# Mutating a minibinder against a Fibrobacter XRE-family regulator

The target is a DNA-binding transcriptional regulator with an XRE-family helix-turn-helix domain, from an unclassified Fibrobacter.

Target sequence, possibly a single domain: MVYKEHVLKKVMRHIFLSRRQDKGLTQNGLSEISNITRQFISQVESGKRQPSVQTLCNLATAYGLSISELFLEIDTLYSQFDEGPGPENHP

Starting minibinder: MKNLSEVDRELKAMAKVVSEGREKYGEETAKKFMPLAFHFNPYLIDSEEEIVEFLERLKEFLDEKGRKIDDKDFEEFVKILRKLVKKRKSQ

Computed backbone of the complex, before any changes:
Amino acid sequence: MVYKEHVLKKVMRHIFLSRRQDKGLTQNGLSEISNITRQFISQVESGKRQPSVQTLCNLATAYGLSISELFLEIDTLYSQFDEGPGPENHP
Amino acid sequence: MKNLSEVDRELKAMAKVVSEGREKYGEETAKKFMPLAFHFNPYLIDSEEEIVEFLERLKEFLDEKGRKIDDKDFEEFVKILRKLVKKRKSQ
Repeated sequence: MVYKEHVLKKVMRHIFLSRRQDKGLTQNGLSEISNITRQFISQVESGKRQPSVQTLCNLATAYGLSISELFLEIDTLYSQFDEGPGPENHP
Repeated sequence: MKNLSEVDRELKAMAKVVSEGREKYGEETAKKFMPLAFHFNPYLIDSEEEIVEFLERLKEFLDEKGRKIDDKDFEEFVKILRKLVKKRKSQ
């Protein structure tokens, strides 16, 4: 199975933005707890860069998630964004 | 070419994704995580000659954790990696 790159970029931007905002963190705040540089966080959130698997592990650890929980969320959001019927699926 | 320490680090991260996914969600869900992980490591493999070697190393690592990749899944992973390597070279 091959994932569409432009959909994955939207998914990664969403995950980085929404989880950071849910915790009330700035980009600097996330950088301090995740060992990911603020510049890299900014690049992912602007859609300019994709993280490596190791970077995703660091992100999961920062949020108290297992890497498998994070991967399940990525796959779930991919399906929603790829077939997204619009705002009705989001409150 | 990637140096071996970077490849080994990412291979361990990918294996962690699969092993945790199997333990938490079962083998069918964990099989989906490997194709997804390939999209987060576009620089892991530089040439088509290295695809089979990389996947055989991954298969051996997973076998040590009690999981086997069957021949159909292995063949599918080869096809996915070929497409990703070709796409990177055309850009």

All structures and binding outcomes here are predicted by a model, and none is measured.

## G21M/K24N

Both mutations sit in the binder's first helix, where Gly21 grazes target Ser68 and Lys24 forms a salt bridge with target Glu69. Does G21M/K24N retain, exceed or fall short of the predicted binding of its parent, the starting design?

Result: It falls far short, and the parent stays.

The model cannot place this variant reliably. Methionine may crowd a spot that suits glycine, or the salt bridge may be missed, but this pair cannot separate the two.

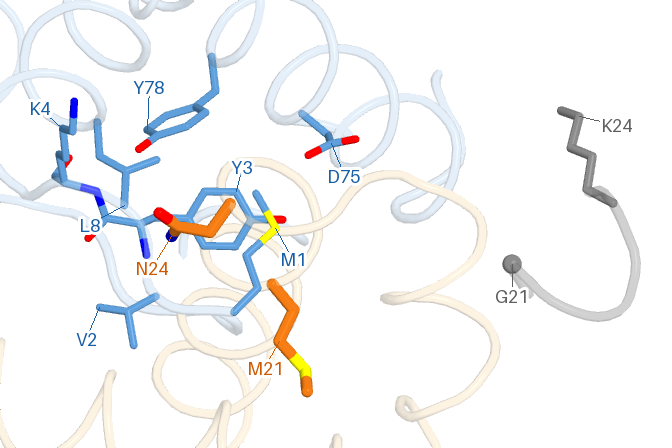
G21M/K24N laid onto the parent's pose, with old side chains gray, new ones orange and target residues, including Tyr3, Leu8 and Asp75, blue. These views use one predicted model apiece and draw its polar contacts as dashes; the text follows the consensus of the predictions, so the two can differ.

## V17E/I80V

The binder's Val17, in helix 1, rests against target Ile67 and Phe71, while its Ile80, in helix 4, brushes target Met1 and Val2. Is V17E/I80V worth pursuing for binding?

Result: No, it is predicted to bind much worse.

No convincing complex emerges. Burying glutamate's charge against hydrophobic side chains is a plausible cause, although I80V may contribute.

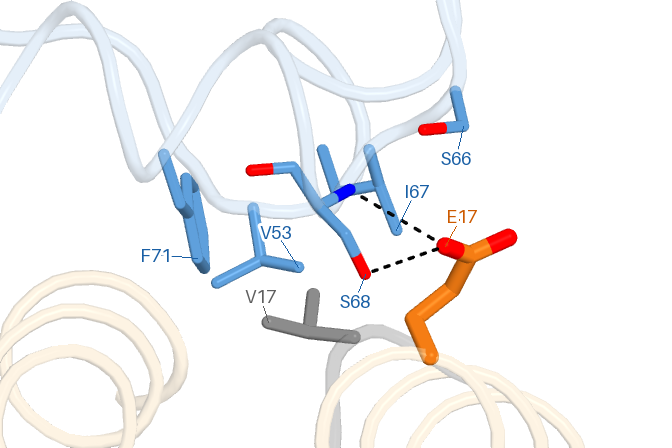
V17E with target Val53, Ile67 and Phe71.

## L36K

Leu36, in the binder's second helix, nestles among target Tyr3, Leu8, Phe71 and Ile74. Is L36K bad news for binding?

Result: Yes, the prediction is very bad news.

The binder no longer has a dependable docked position. Lysine's charged tip needs water or a polar partner, and this greasy patch probably offers too little of either.

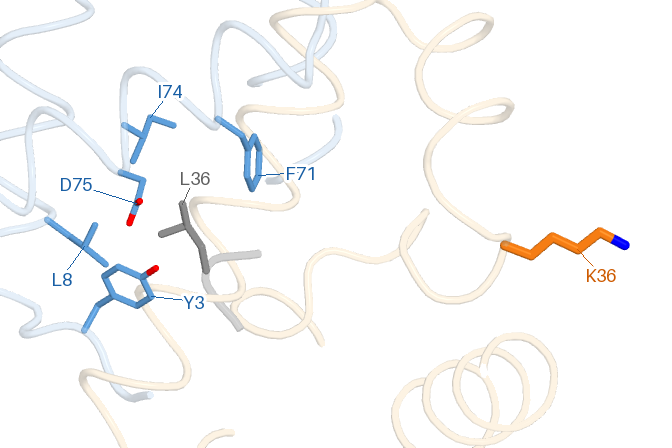
L36K laid onto the parent's pose, with target Tyr3, Leu8, Phe71 and Ile74.

## N41V

Binder Asn41, in helix 2, makes only glancing contact with target Val53. How does N41V compare with the parent in predicted binding?

Result: It exceeds the parent and takes its place.

Val41 touches that valine just as lightly, but the binder's Tyr43 now leans on target Ser52. The benefit may come from a small shift in how this stretch sits.

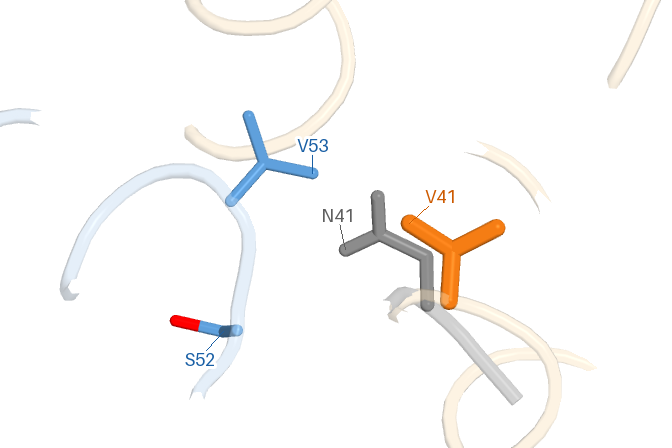
N41V with target Ser52 and Val53.

## Y43D/I80L

In the new parent, Tyr43 in helix 2 lies against target Ser52, and Ile80 against target Val2. Is Y43D/I80L worth taking further?

Result: No, its modelled binding is worse.

Asp43 finds no lasting partner, and Leu80 only skims target Met1 and Val2. Gains elsewhere, including a backbone hydrogen bond between binder Phe40 and target Val53, do not compensate. Looser packing at either mutated site could be responsible.

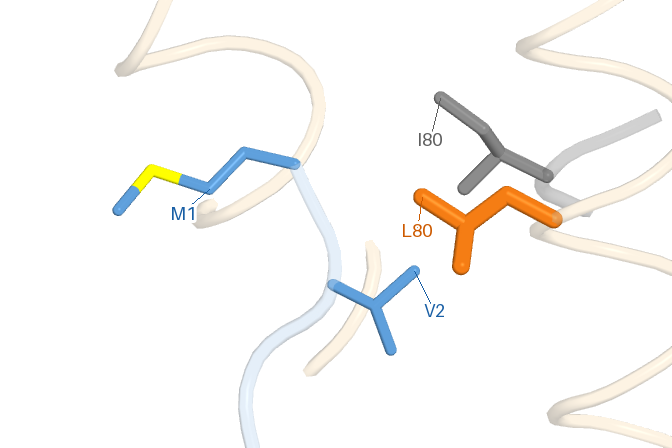
I80L with target Met1 and Val2.

## E10K

From helix 1, binder Glu10 hydrogen-bonds to target Ser52 and to the backbone of target Val53 and Gln54. Does E10K spell trouble for binding?

Result: Yes, predicted binding drops sharply.

Lys10 rests on target Ser52 but makes none of those bonds. A target helix begins here, and the exposed backbone NH groups at a helix start welcome a carboxylate. Lysine cannot accept their hydrogen bonds, which likely explains the loss.

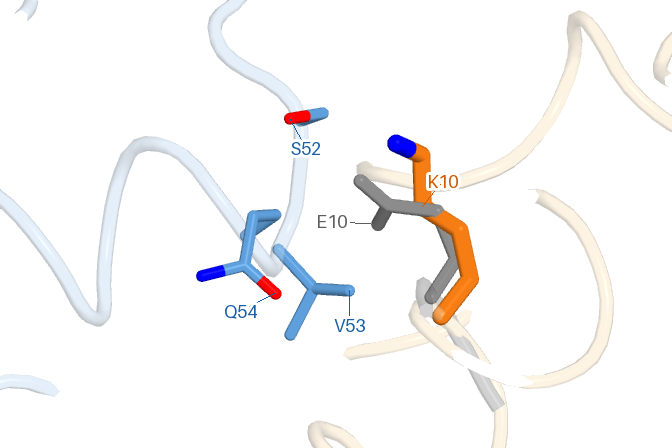
E10K with target Ser52, Val53 and Gln54.

## P35A

Pro35, in binder helix 2, lightly touches target Met1 and Tyr3. Does P35A match, beat or trail the parent's predicted binding?

Result: It trails, so the N41V parent stays.

Ala35 keeps the same faint contacts. Elsewhere, binder Glu10 loses its hydrogen bond to target Ser52, and binder Lys24 and His39 stop packing against target Glu69 and Val2, respectively. Removing proline may subtly change how the binder is seated.

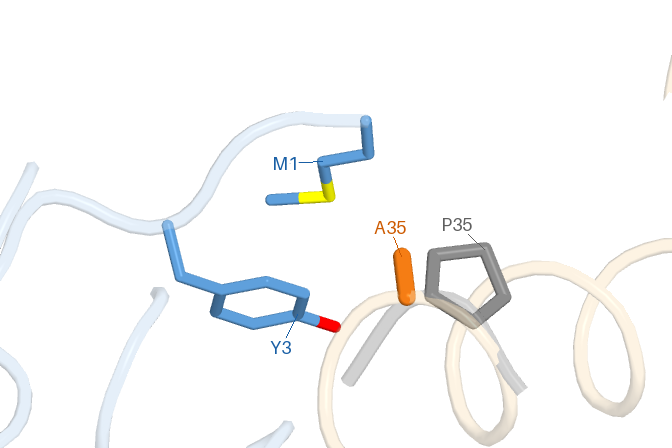
P35A with target Met1 and Tyr3.

## A37Y

The binder's small Ala37, in helix 2, sits against target Phe71. Is A37Y a mutation to pursue?

Result: No, it is expected to bind far worse.

Tyr37 reaches both Val53 and Phe71 on the target, but binder Met14 loses its hold on target Val53, as does binder Phe40 on target Ser52. The large ring probably wedges apart surfaces that fit closely around alanine.

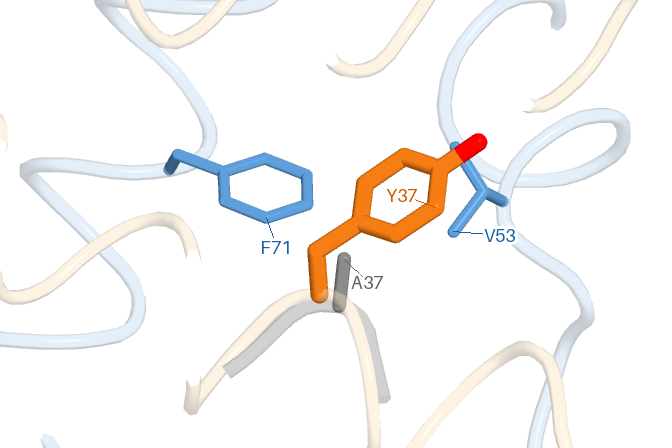
A37Y with target Val53 and Phe71.

## G21N/Y25R

In binder helix 1, Gly21 just reaches target Ser68, and Tyr25 covers target Ser68 and Leu72. Is G21N/Y25R bad news for binding?

Result: Yes, computed binding is weaker.

Asn21 now packs against target Ser68, while Arg25 hydrogen-bonds to that serine and keeps contact with target Leu72. Among other shifts, binder Lys24 loses its salt bridge and binder Phe33 leaves the serine. The new polar contacts may not repay the disturbed packing, though neither mutation can be blamed alone.

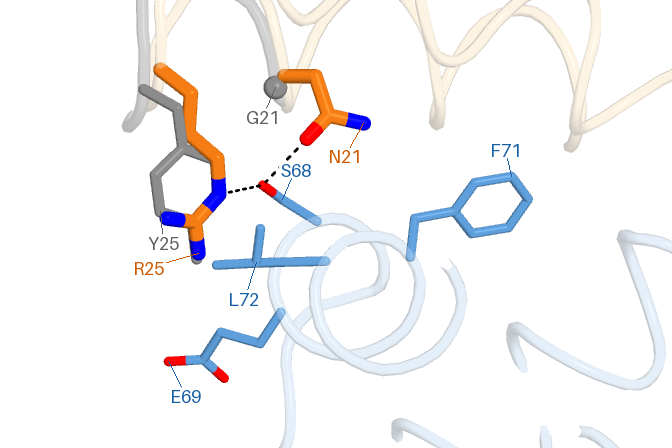
G21N/Y25R with target Ser68, Glu69 and Leu72.

## V41N/P42S

In binder helix 2, Val41 grazes target Val53, and Pro42 has no consistent target contact. Does V41N/P42S retain, exceed or fall short of the parent's predicted binding?

Result: It exceeds it and becomes the parent.

The restored Asn41 now packs against target Val53 and hydrogen-bonds to its backbone, where originally it only brushed past. Binder Glu10 and Ala13 also close on target Gln54, and binder Phe40 on target Ile74.

This variant differs from the starting design only by P42S. Since Ser42 has no steady target contact either, replacing the rigid proline probably helps by letting its neighbors settle.

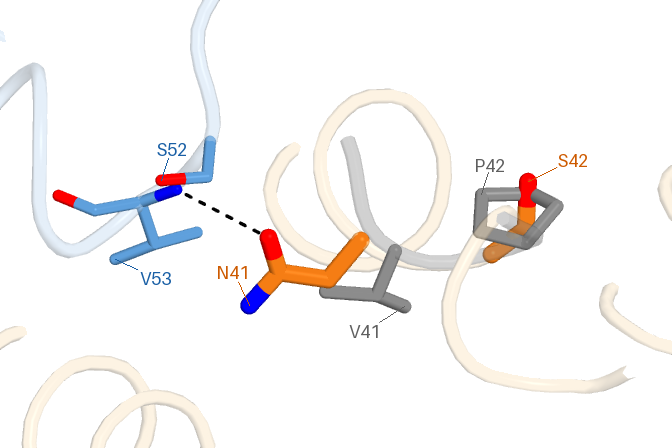
V41N/P42S with target Ser52 and Val53.

## F40Y/I80V

Binder Phe40, in helix 2, fills a target pocket whose lining includes Leu8, Met12, Val53, Leu56, Phe71 and Ile74. Binder Ile80 skims target Met1. Is F40Y/I80V worth pursuing?

Result: No, it is predicted to bind worse.

Tyr40 keeps part of the pocket but loses target Leu8, Val53, Phe71 and Ile74, while Val80 remains peripheral. The added hydroxyl may be unwelcome in so hydrophobic a space, though its effect is not isolated from I80V.

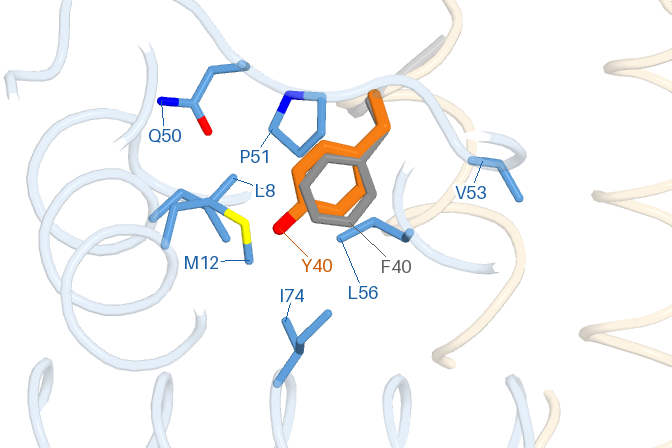
F40Y with target Leu8, Met12, Leu56 and Ile74.

## E10D/E20K

Binder Glu10 holds its hydrogen bonds to target Ser52, Val53 and Gln54. Farther along helix 1, Glu20 bonds to the side chain and backbone of target Ser68. Does E10D/E20K hurt binding?

Result: Yes, severely, according to the model.

Asp10 scarcely reaches target Gln54, Lys20 lies against target Ile67, and the hydrogen bonds at both sites vanish. Aspartate seems too short despite keeping the charge, and lysine's side chain is no acceptor. Each mutation's share of the damage is unknown.

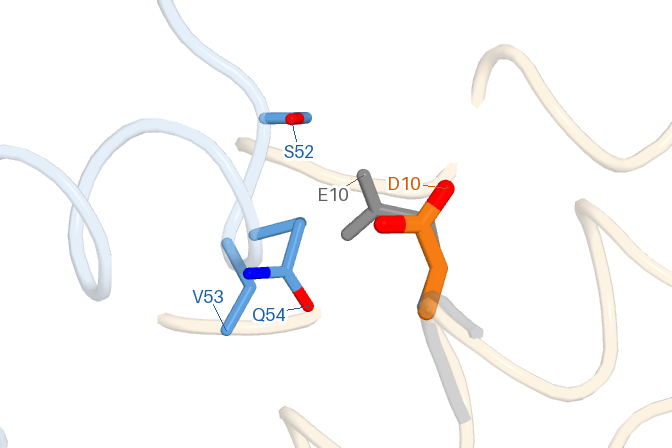
E10D with target Ser52, Val53 and Gln54.

## Y43Q

Binder Tyr43 still leans on target Ser52, and this time it changes alone. Where does Y43Q stand against the parent in predicted binding?

Result: It falls short.

Gln43 only brushes target Gln50, and binder Phe40 slips off target Val53. The aromatic ring seems to support this edge of the interface, a reading that also fits Y43D/I80L.

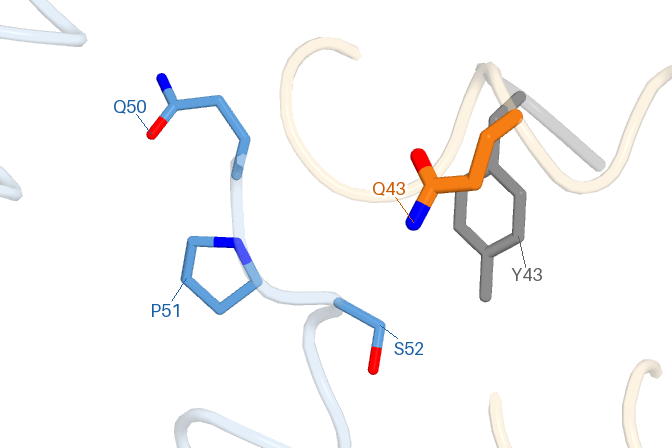
Y43Q with target Gln50, Pro51 and Ser52.

## K32R

Lys32, in binder helix 2, has a faint contact with target Tyr3. Is K32R worth keeping?

Result: Not for binding, which is predicted to be about the same. The parent stays.

Arg32 packs against target Asp75 and forms a salt bridge with it, while binder Glu76 gains a hydrogen bond to the backbone of target Met1. Such polar contacts compete with water, which may explain why they add so little.

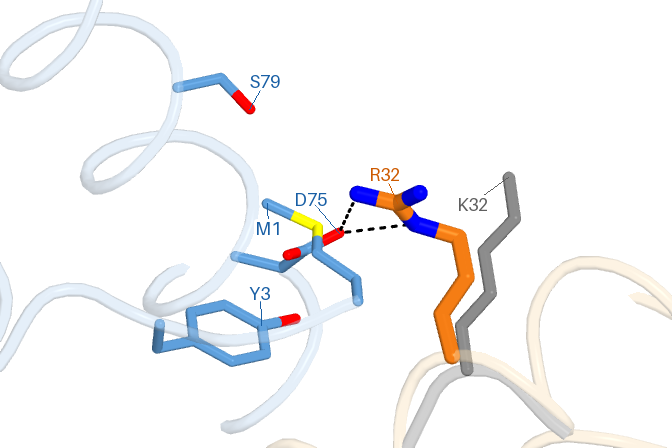
K32R with target Met1, Tyr3 and Asp75.

## P35A on the Ser42 parent

Binder Pro35 still grazes target Met1 and Tyr3, but the parent now carries Asn41 and Ser42. Is P35A bad news here?

Result: Neither good nor bad. Predicted binding is about level, and proline stays.

Ala35 settles against target Tyr3, while binder Ala37 and His39 lose their packing with target Phe71 and Val2, respectively. These changes may cancel out. The cost of a mutation appears to depend on the surrounding sequence.

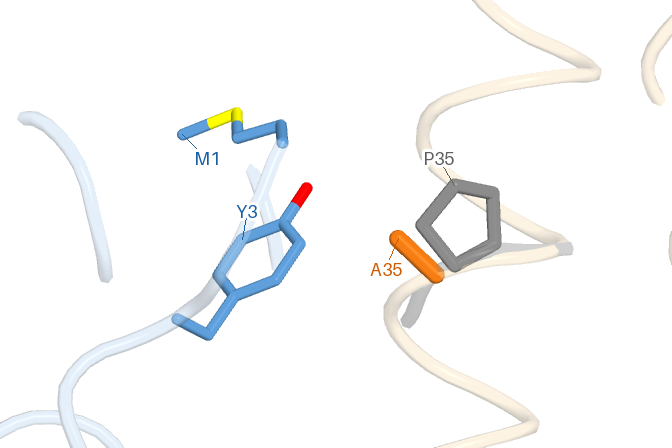
P35A with target Met1 and Tyr3.

## H39G

His39, in binder helix 2, contacts target Val2, Tyr3 and Leu8 and hydrogen-bonds to the backbone of that tyrosine. Does H39G retain, exceed or fall short of the parent's predicted binding?

Result: It exceeds it, and H39G is carried forward.

Gly39 only skims target Leu8 and Gln50. Binder Pro35, Phe40 and Ile80 gain packing with target Tyr3, Gln50 and Val2, respectively, though binder Leu36 lets go of target Leu8, and binder Phe40 of target Val53. The contacts do not clearly explain the gain. Removing histidine may give the target's N-terminus room to settle.

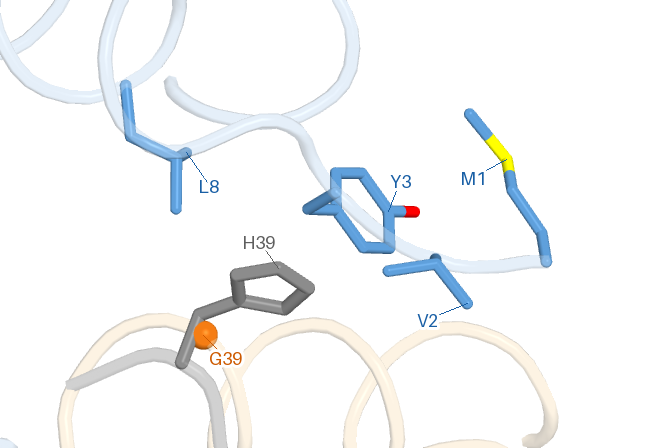
H39G with target Val2, Tyr3 and Leu8.

## K24N

Binder Lys24, in helix 1, lies against target Glu69 and forms a salt bridge with it. Is K24N worth pursuing on its own?

Result: Not for binding, which is essentially unchanged in the model. Lysine stays.

Asn24 hydrogen-bonds to target Ser68 instead, so the salt bridge looks replaceable. That points to G21M as the likelier problem in G21M/K24N, although the parents differ.

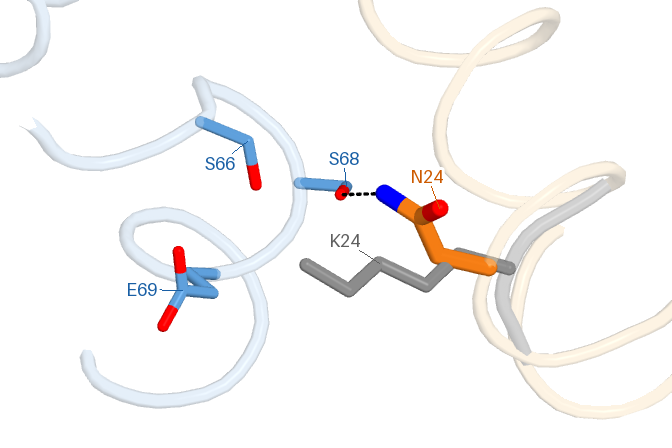
K24N with target Ser66, Ser68 and Glu69.

## The best design: H39G/P42S

The best design carries just H39G and P42S, since position 41 returns to asparagine. It is predicted to bind far better than the starting design, with a confidently modelled interface.

Final sequence: MKNLSEVDRELKAMAKVVSEGREKYGEETAKKFMPLAFGFNSYLIDSEEEIVEFLERLKEFLDEKGRKIDDKDFEEFVKILRKLVKKRKSQ

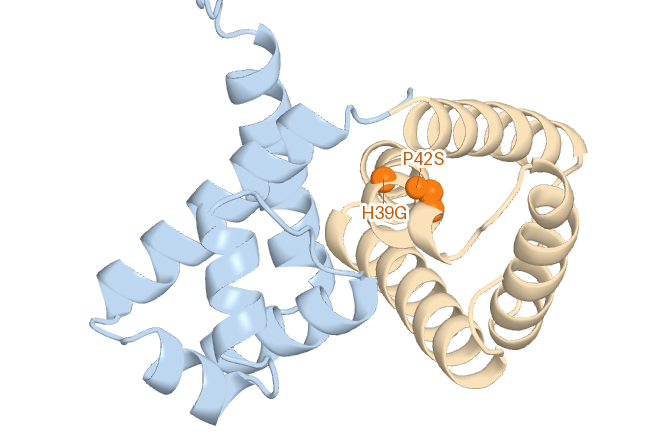
The whole final complex, with the target pale blue, the binder pale orange and the H39G and P42S sites as orange spheres.

## What this target wants from a binder

The predictions favor a hydrophobic center. Binder Val17, Phe33, Leu36, Ala37 and Phe40 gather around target Phe71, with Phe40 also reaching target Leu8, Met12 and Leu56. Avoid charge at binder position 36 and bulk at 37. Paired mutations suggest, less firmly, keeping 17 nonpolar, 21 small, tyrosine at 25 and phenylalanine at 40.

Around target Ser52, Val53 and Gln54, the model favors well-placed hydrogen bonds from binder Glu10 and Asn41, flanked by an aromatic ring at 43. Lysine at binder position 10 is strongly disfavored, and even aspartate appears too short.

Salt bridges at the rim, from binder positions 24 and 32, seem to matter little. The predicted gains come from glycine at 39 and serine in place of proline at 42, small residues that hardly touch the target but probably help their neighbors fit it.